# Redesigning a minibinder against the 3-isopropylmalate dehydratase small subunit

The target is the 3-isopropylmalate dehydratase small subunit from *Heliobacterium modesticaldum*.

Target sequence: MEFTGRVWKFGKDIDTDAIIPARYLNTTSPEELAKHCMEDADPSFPQKVRKGDIIVADKNFGCGSSREHAPIAIKAAGVPCVIAKSFARIFFRNAINIGLPIFECPEAVDGIREGDVVQVNADRGVIFNMTTGQTYTAKALPASMQSIIQAGGLMQYVKTRVAEGK

Starting binder sequence: SKKEEILEKILKATPENIKEVYKEVLELVKEFAKGQDSIQDVVNFLSDIVLDMKEEGPRLFAIATDFRVNILVELLK

Backbone model:
């Protein structure tokens, strides 16, 4: 899997309220959640984000209350992956379960700026900043994790395997 | 606890014993699941194990991720 996109840069401690405000949690529609993704962190994000754009953030991305709506909103907004220095444990769990790729790479976060164009190879954990020419390495995603992402989430993958007798 | 027993077994996994470790972990998860009202509680339990193994390194992360999928498939057959 490989992603290429323009970077939206955020700081540390971007919590789940900043990612998807509580006032929108009455819906489970990914399309409706996407309209308000990152709204309280940067009100221009839901207006200007384009499919393929990549979020880069500092440490502790997704902190605060547990809500699956946060990684759902990011994925539905067309963001193919998130790069951060670290992720809150519960956000990490929810992202991998819904099939949103995430990468921990402090060096990449330090070297990538708002508006840079970045290419991410998920198979090898290689992050290439096309704007600066710099390359960074994060841990690659395990093969079964990549299968989960390709199926659209953990339970989608499990149900497919059960139905196929595997 | 069930979680601690499972973590200890995964930490000792090698290529030579991986099939036996899987069988032992599967039985422990089946025991845990009997006390749960929903499959989501089992998913959350297994996901916490995956995150603990992620902190140990990429080899154990991959093993735990594979175990989680295979166990969930087995429970839902």
């Amino acid at each position: 899997m490989e992603f290429t996109g323009r970077v939206w840069k955020f700081g540390k401690d971007i919590d789940t309220d900043a990612i998807i405000p509580a006032r929108y949690l009455n819906t489970t529609s990914p399309e409706e959640l996407a309209k308000h993704c990152m709204e309280d962190a940067d009100p221009s994000f839901p207006q200007k984000v384009r499919k393929g754009d990549i979020i880069v953030a500092d440490k502790n991305f997704g902190c605060g209350s547990s809500r699956e709506h946060a990684p759902i909103a990011i994925k539905a907004a067309g963001v193919p992956c998130v790069i951060a220095k670290s992720f809150a444990r519960i956000f990490f769990r929810n992202a991998i379960n819904i099939g949103l790729p995430i990468f921990e790479c402090p060096e990449a976060v330090d070297g990538i700026r708002e508006g840079d164009v970045v290419q991410v190879n998920a198979d090898r954990g290689v992050i290439f900043n096309m704007t600066t020419g710099q390359t960074y390495t994060a841990k690659a995603l395990p093969a079964s994790m990549q299968s989960i992402i390709q199926a659209g989430g953990l339970m989608q993958y499990v149900k497919t395997r059960v139905a196929e007798g595997k | 606890s069930k979680k601690e027993e499972i973590l200890e077994k995964i930490l000792k996994a090698t290529p030579e014993n991986i099939k036996e470790v899987y069988k032992e972990v599967l039985e422990l998860v089946k025991e845990f699941a009997k006390g749960q009202d929903s499959i989501q509680d089992v998913v959350n339990f297994l996901s916490d194990i995956v995150l603990d193994m992620k902190e140990e390194g990429p080899r154990l992360f991959a093993i735990a991720t594979d175990f989680r999928v295979n166990i969930l498939v087995e429970l839902l057959k």

All structures and outcomes here are predicted rather than measured, and real binding may differ.

## Step 1: arginine 68 to isoleucine

For the arginine 68 to isoleucine variant, we'd expect stronger binding than for the starting design. In the binder's fourth helix, Arg68 hydrogen-bonds to the target's Asn97 and rests against its Leu154. Isoleucine gives up the hydrogen bond and only grazes Leu154, while binder Lys54 gains a backbone hydrogen bond with target Lys139.

These contacts don't readily explain the gain. One possibility is that a long, positive side chain is costly beside a hydrophobic patch on an arginine-rich surface. This variant becomes the baseline, the best design so far and the one that receives the next swap.

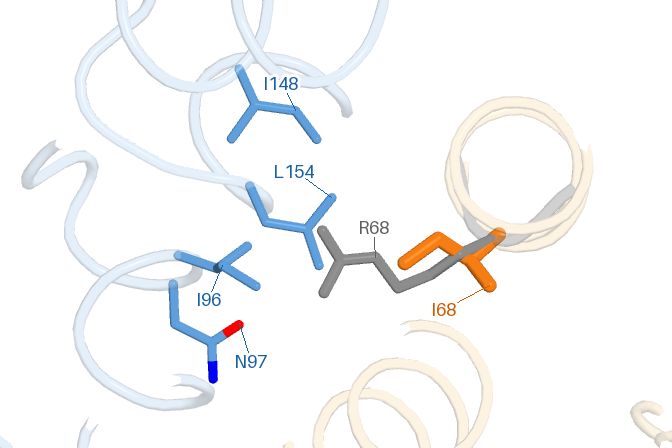
Arginine 68 to isoleucine, with the old side chain in gray, the new one in orange, and target Ile96, Asn97, Ile148 and Leu154 in blue. In every panel, a dashed line is a polar contact in that particular model; the description keeps to bonds found in a majority of the models.

## Step 2: alanine 13 to valine, asparagine 44 to aspartate, serine 47 to tryptophan

Once alanine 13 to valine, asparagine 44 to aspartate and serine 47 to tryptophan are introduced, the design is predicted to bind more tightly than the baseline. Binder position 13 lies in a loop and has no lasting contact with the target in either form. In the third helix, Asp44 turns a simple contact with target Arg93 into a salt bridge.

Where Ser47 meets only the target's Arg93, Trp47 also reaches its Ile96, Asn97, Met145 and Leu154. A broad indole ring suits this mix of hydrophobic side chains and arginine's aliphatic stem. That makes tryptophan a plausible contributor, but this step cannot divide the credit. All three swaps enter the baseline.

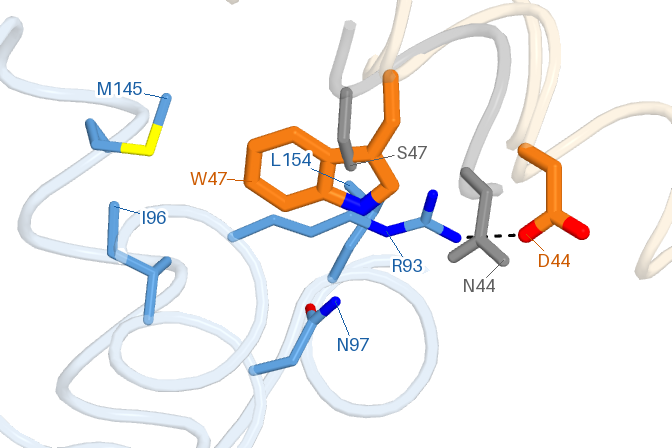
Serine 47 to tryptophan and asparagine 44 to aspartate, with target Arg93, Ile96, Asn97, Met145 and Leu154.

## Step 3: leucine 51 to tyrosine

Leucine 51 to tyrosine is a probable wash for predicted binding. Leu51, in the binder's third helix, lies against target Arg89 and Phe92. Tyrosine keeps both partners, adds target Ala88 and hydrogen-bonds to the backbone of target Phe87.

Meanwhile, binder Asp48 loses its backbone hydrogen bond with target Arg89, so gains and losses may cancel. The baseline keeps Leu51.

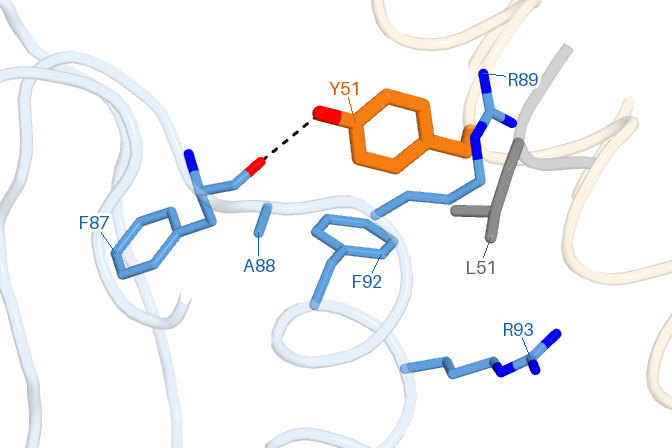
Leucine 51 to tyrosine, with target Phe87, Ala88, Arg89, Phe92 and Arg93.

## Step 4: threonine 65 to methionine

Swapping threonine 65 to methionine in the binder leaves modelled binding about as it is. From the fourth helix, Thr65 touches target Ser144 and Met145, whereas the longer methionine holds only Met145.

Binder Trp47 also trades partners on the target, gaining Phe92 and a hydrogen bond to Asn97 while losing Leu154. The extra length seems to redistribute the packing without improving it, and Thr65 stays.

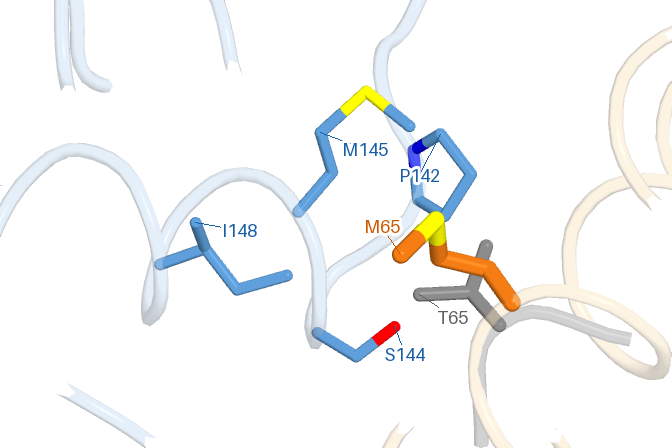
Threonine 65 to methionine, with target Pro142, Ser144, Met145 and Ile148.

## Step 5: valine 43 to glutamate

With valine 43 to glutamate, the predicted complex seems more tightly bound than the baseline. Val43, in the binder's third helix, contacts only target Met155. Glutamate retains that contact, extends to target Leu154 and hydrogen-bonds to target Asn97, the partner Arg68 had at the start.

Glutamate can plausibly do both jobs because its methylene groups lie along hydrophobic neighbors while its carboxylate accepts a hydrogen bond from the asparagine amide. Glu43 joins the baseline.

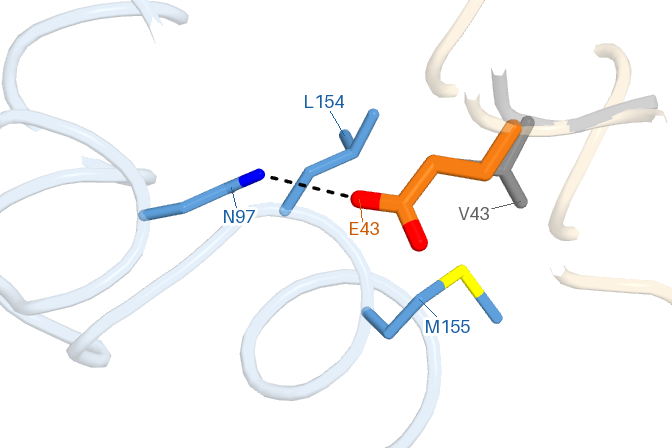
Valine 43 to glutamate, with target Asn97, Leu154 and Met155.

## Step 6: aspartate 66 to threonine

For the aspartate 66 to threonine variant, we'd expect binding on par with the baseline's. Asp66, in the binder's fourth helix, hydrogen-bonds to target Ser144, which threonine hardly reaches.

The bond therefore appears to be worth little, as often happens when water can satisfy the same polar groups. The swap is not carried forward.

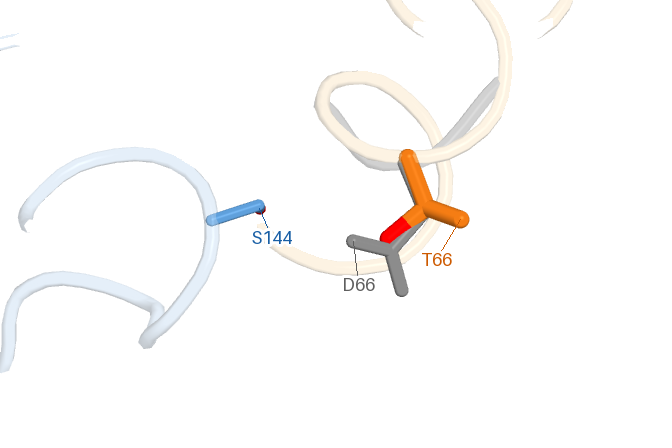
Aspartate 66 to threonine, with target Ser144.

## Step 7: valine 69 to tyrosine

Once valine 69 to tyrosine is introduced, the design becomes a weaker binder in the prediction. Val69, in the binder's fourth helix, sits against target Tyr157. The new tyrosine also contacts target Val158 and Arg161, forming a hydrogen bond with the latter.

Its neighbors lose ground, however: binder Asn70 no longer hydrogen-bonds to target Arg161, and binder Val73 parts from target Val162. The bulky ring may make its own contacts by disturbing the fit farther along the helix. The baseline retains Val69.

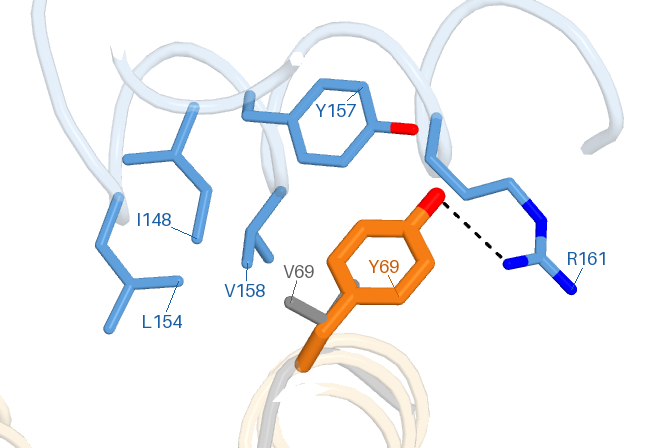
Valine 69 to tyrosine, with target Ile148, Leu154, Tyr157, Val158 and Arg161.

## Step 8: glutamate 43 to leucine

Glutamate 43 to leucine is a probable, though slight, impairment of predicted binding. Leucine still touches target Met155, but loses target Leu154 and cannot hydrogen-bond to target Asn97. Binder Leu72 also slips away from target Met155.

Both valine and leucine thus trail glutamate here, suggesting that a polar tip adds something that hydrophobic bulk alone does not. Glu43 stays.

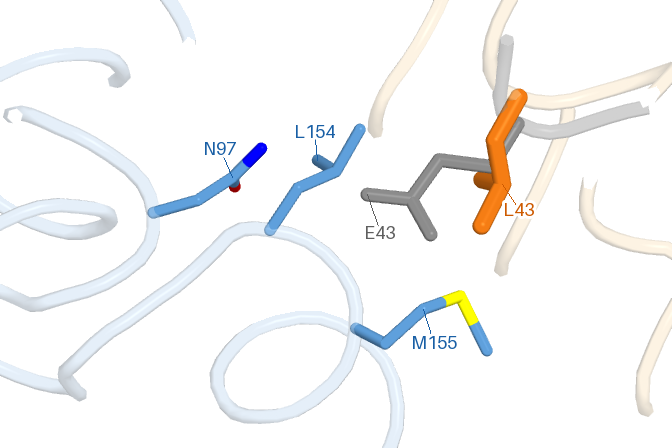
Glutamate 43 to leucine, with target Asn97, Leu154 and Met155.

## Step 9: valine 69 to histidine

Changing valine 69 to histidine in the binder leaves computed binding essentially as is. Histidine keeps the contact with target Tyr157, adds target Ser144 and hydrogen-bonds to target Arg161.

Unlike tyrosine, this smaller ring spares the contacts of binder Asn70 and Val73, which may be why it is tolerated. Neither ring turns its hydrogen bond into an advantage over valine, so Val69 remains.

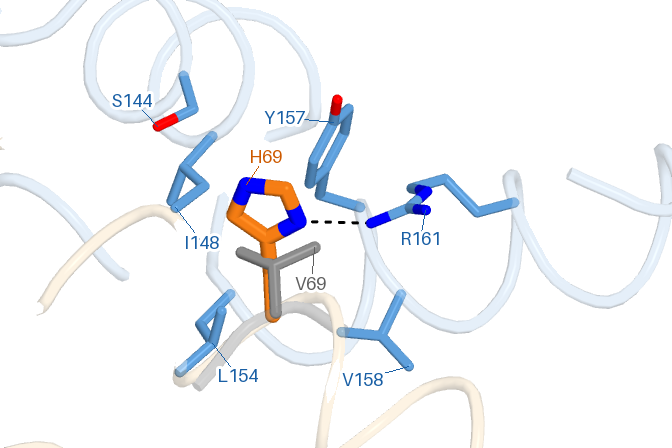
Valine 69 to histidine, with target Ser144, Ile148, Leu154, Tyr157, Val158 and Arg161.

## Step 10: leucine 72 to methionine

With leucine 72 to methionine, the modelled complex seems about as tightly bound as the baseline. Leu72, in the binder's fourth helix, nestles among target Leu154, Met155 and Val158. Methionine loses Leu154, while binder Val69 picks up target Ile148 and binder Leu76 picks up target Val158.

This hydrophobic patch apparently accepts either of these similarly sized side chains. The baseline keeps Leu72.

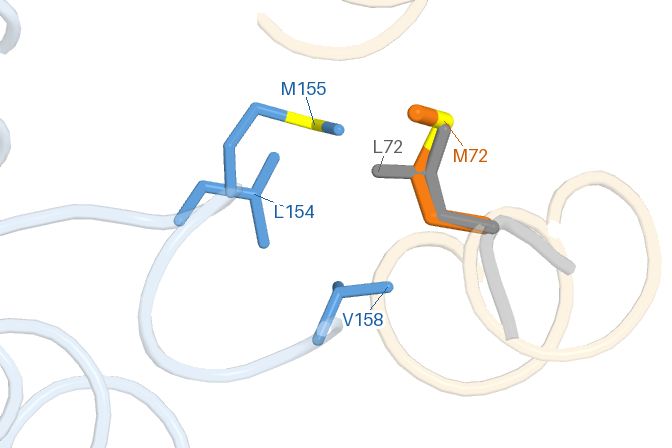
Leucine 72 to methionine, with target Leu154, Met155 and Val158.

## Step 11: tryptophan 47 to glutamate

For the tryptophan 47 to glutamate variant, we'd expect weaker binding than the baseline's. Glutamate still meets target Arg93 and Leu154 but no longer reaches the target's Ile96, Asn97 or Met145. The losses spread: binder Glu43 gives up its hydrogen bond to target Asn97 and its contact with Leu154, and binder Asp44 loses its salt bridge to target Arg93.

An acid might look attractive beside an arginine, but here it probably leaves hydrophobic surface uncovered and crowds negative charge beside binder Glu43 and Asp44. This lone swap supports a role for Trp47 itself, which is retained.

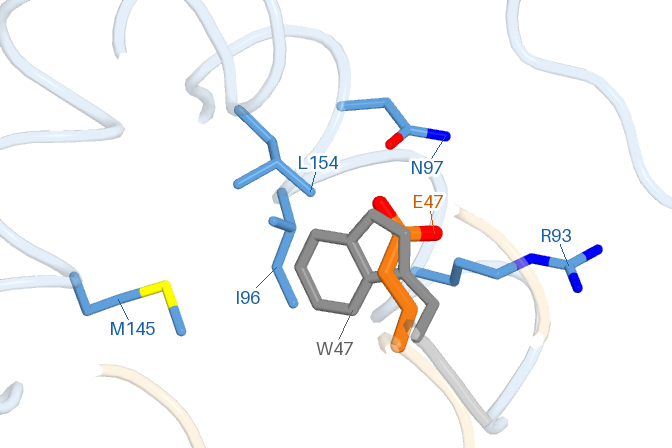
Tryptophan 47 to glutamate, with target Arg93, Ile96, Asn97, Met145 and Leu154.

## Step 12: aspartate 48 to arginine

Once aspartate 48 to arginine is introduced, the design is predicted to bind neither more nor less tightly. Asp48, in the binder's third helix, forms a salt bridge and a backbone hydrogen bond with target Arg89. Arginine forfeits both and merely brushes that residue.

Binder Lys3 also ceases to sit near target Arg89, which may relieve some repulsion, though the contacts don't fully explain why a charge reversal is tolerated. Asp48 stays in the baseline.

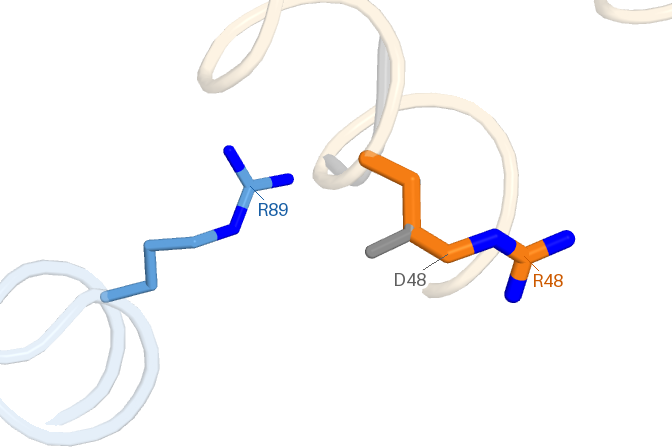
Aspartate 48 to arginine, with target Arg89.

## Step 13: leucine 11 to lysine, aspartate 44 to asparagine, methionine 53 to alanine

Together, leucine 11 to lysine, aspartate 44 to asparagine and methionine 53 to alanine are a likely wash for predicted binding. Binder positions 11 and 53, in the first and third helices, make no persistent target contact before or after. Restoring Asn44 replaces the salt bridge to target Arg93 with a glancing touch.

This hints that the bridge gained in step 2 is dispensable, although the accompanying swaps could mask a cost. None of the three is kept.

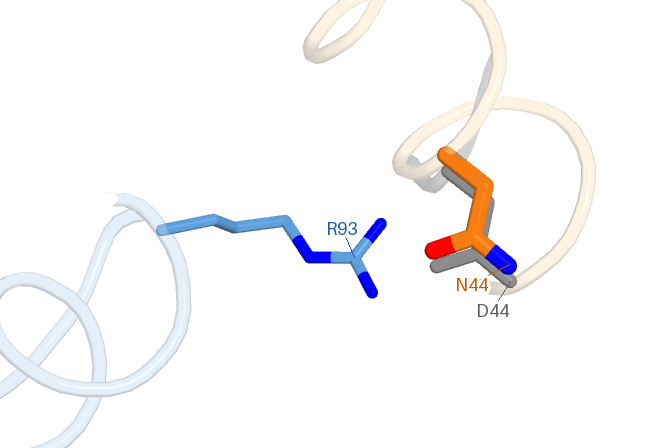
Aspartate 44 to asparagine, with target Arg93.

## Step 14: tryptophan 47 to valine, phenylalanine 61 to leucine, valine 69 to phenylalanine

Combining tryptophan 47 to valine, phenylalanine 61 to leucine and valine 69 to phenylalanine in the binder greatly weakens predicted binding. The binder can no longer be placed reliably on the target, so there are no new contacts to interpret.

In the baseline, Trp47 spans its broad patch, Val69 meets target Tyr157, and Phe61, in the fourth helix, covers target Phe92, Leu141, Pro142 and Met145. Shrinking both aromatics plausibly hollows out the interface, while phenylalanine adds bulk where tyrosine fares poorly. No single swap can be blamed, and the baseline is unchanged.

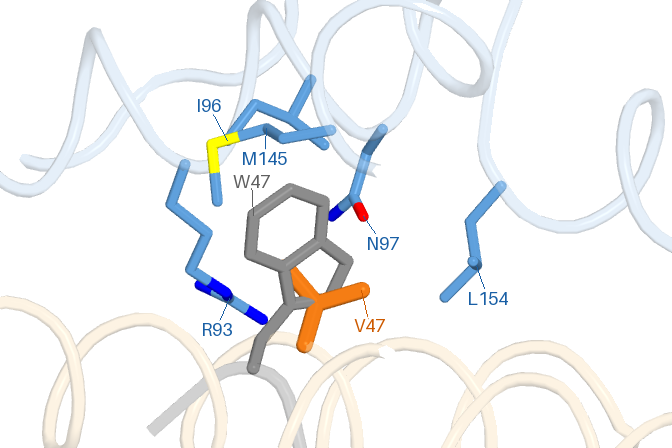
Tryptophan 47 to valine, with target Arg93, Ile96, Asn97, Met145 and Leu154.

## Step 15: aspartate 48 to alanine

With aspartate 48 to alanine, the computed complex seems about as tightly bound as the baseline. Alanine preserves the backbone hydrogen bond with target Arg89 but cannot form the salt bridge. Binder Glu55 now pairs with that arginine, and binder Asp52 continues to do so.

Since arginine is also tolerated at binder position 48, the acid there looks redundant, perhaps because Asp52 already serves the same partner. The swap is not adopted.

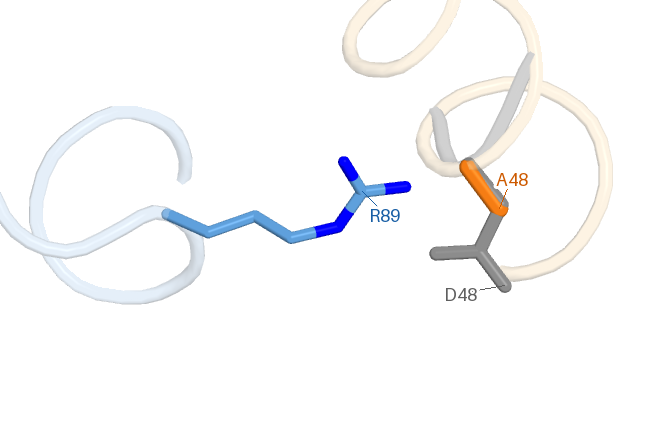
Aspartate 48 to alanine, with target Arg89.

## The final design

The best design overall is the baseline established in step 5, and it is predicted to bind far better than the start, with a confidently modelled interface. It carries alanine 13 to valine, valine 43 to glutamate, asparagine 44 to aspartate, serine 47 to tryptophan and arginine 68 to isoleucine.

Final binder sequence: SKKEEILEKILKVTPENIKEVYKEVLELVKEFAKGQDSIQDVEDFLWDIVLDMKEEGPRLFAIATDFIVNILVELLK

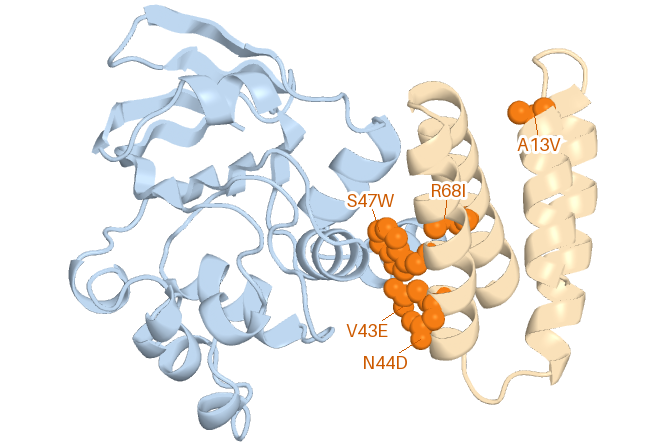
The whole final complex, with the target in pale blue, the binder in pale orange and the side chains that differ from the start as orange spheres.

## What this target wants from a binder

The predictions favor a largely hydrophobic face on the binder's third and fourth helices. Position 47 does best with a large aromatic, tryptophan, spanning target Arg93, Ile96, Asn97, Met145 and Leu154. Position 43 favors glutamate, which combines packing with a hydrogen bond to target Asn97, and position 68 favors isoleucine over arginine. Binder Leu51, Phe61, Leu72 and Val73 extend this face, although Phe61 is never changed alone and Val73 is untested.

Binder acids at 44, 48 and 52 complement target Arg93 and Arg89, but the salt bridge from 48, and possibly that from 44, appears expendable. The alternatives tried at binder positions 51, 65, 66 and 72 make little predicted difference.

The predictions argue against glutamate at binder position 47, tyrosine at 69, and shrinking both 47 and 61 while enlarging 69. They favor judging each swap by its neighbors too, since a side chain that gains contacts can still leave the whole interface worse off.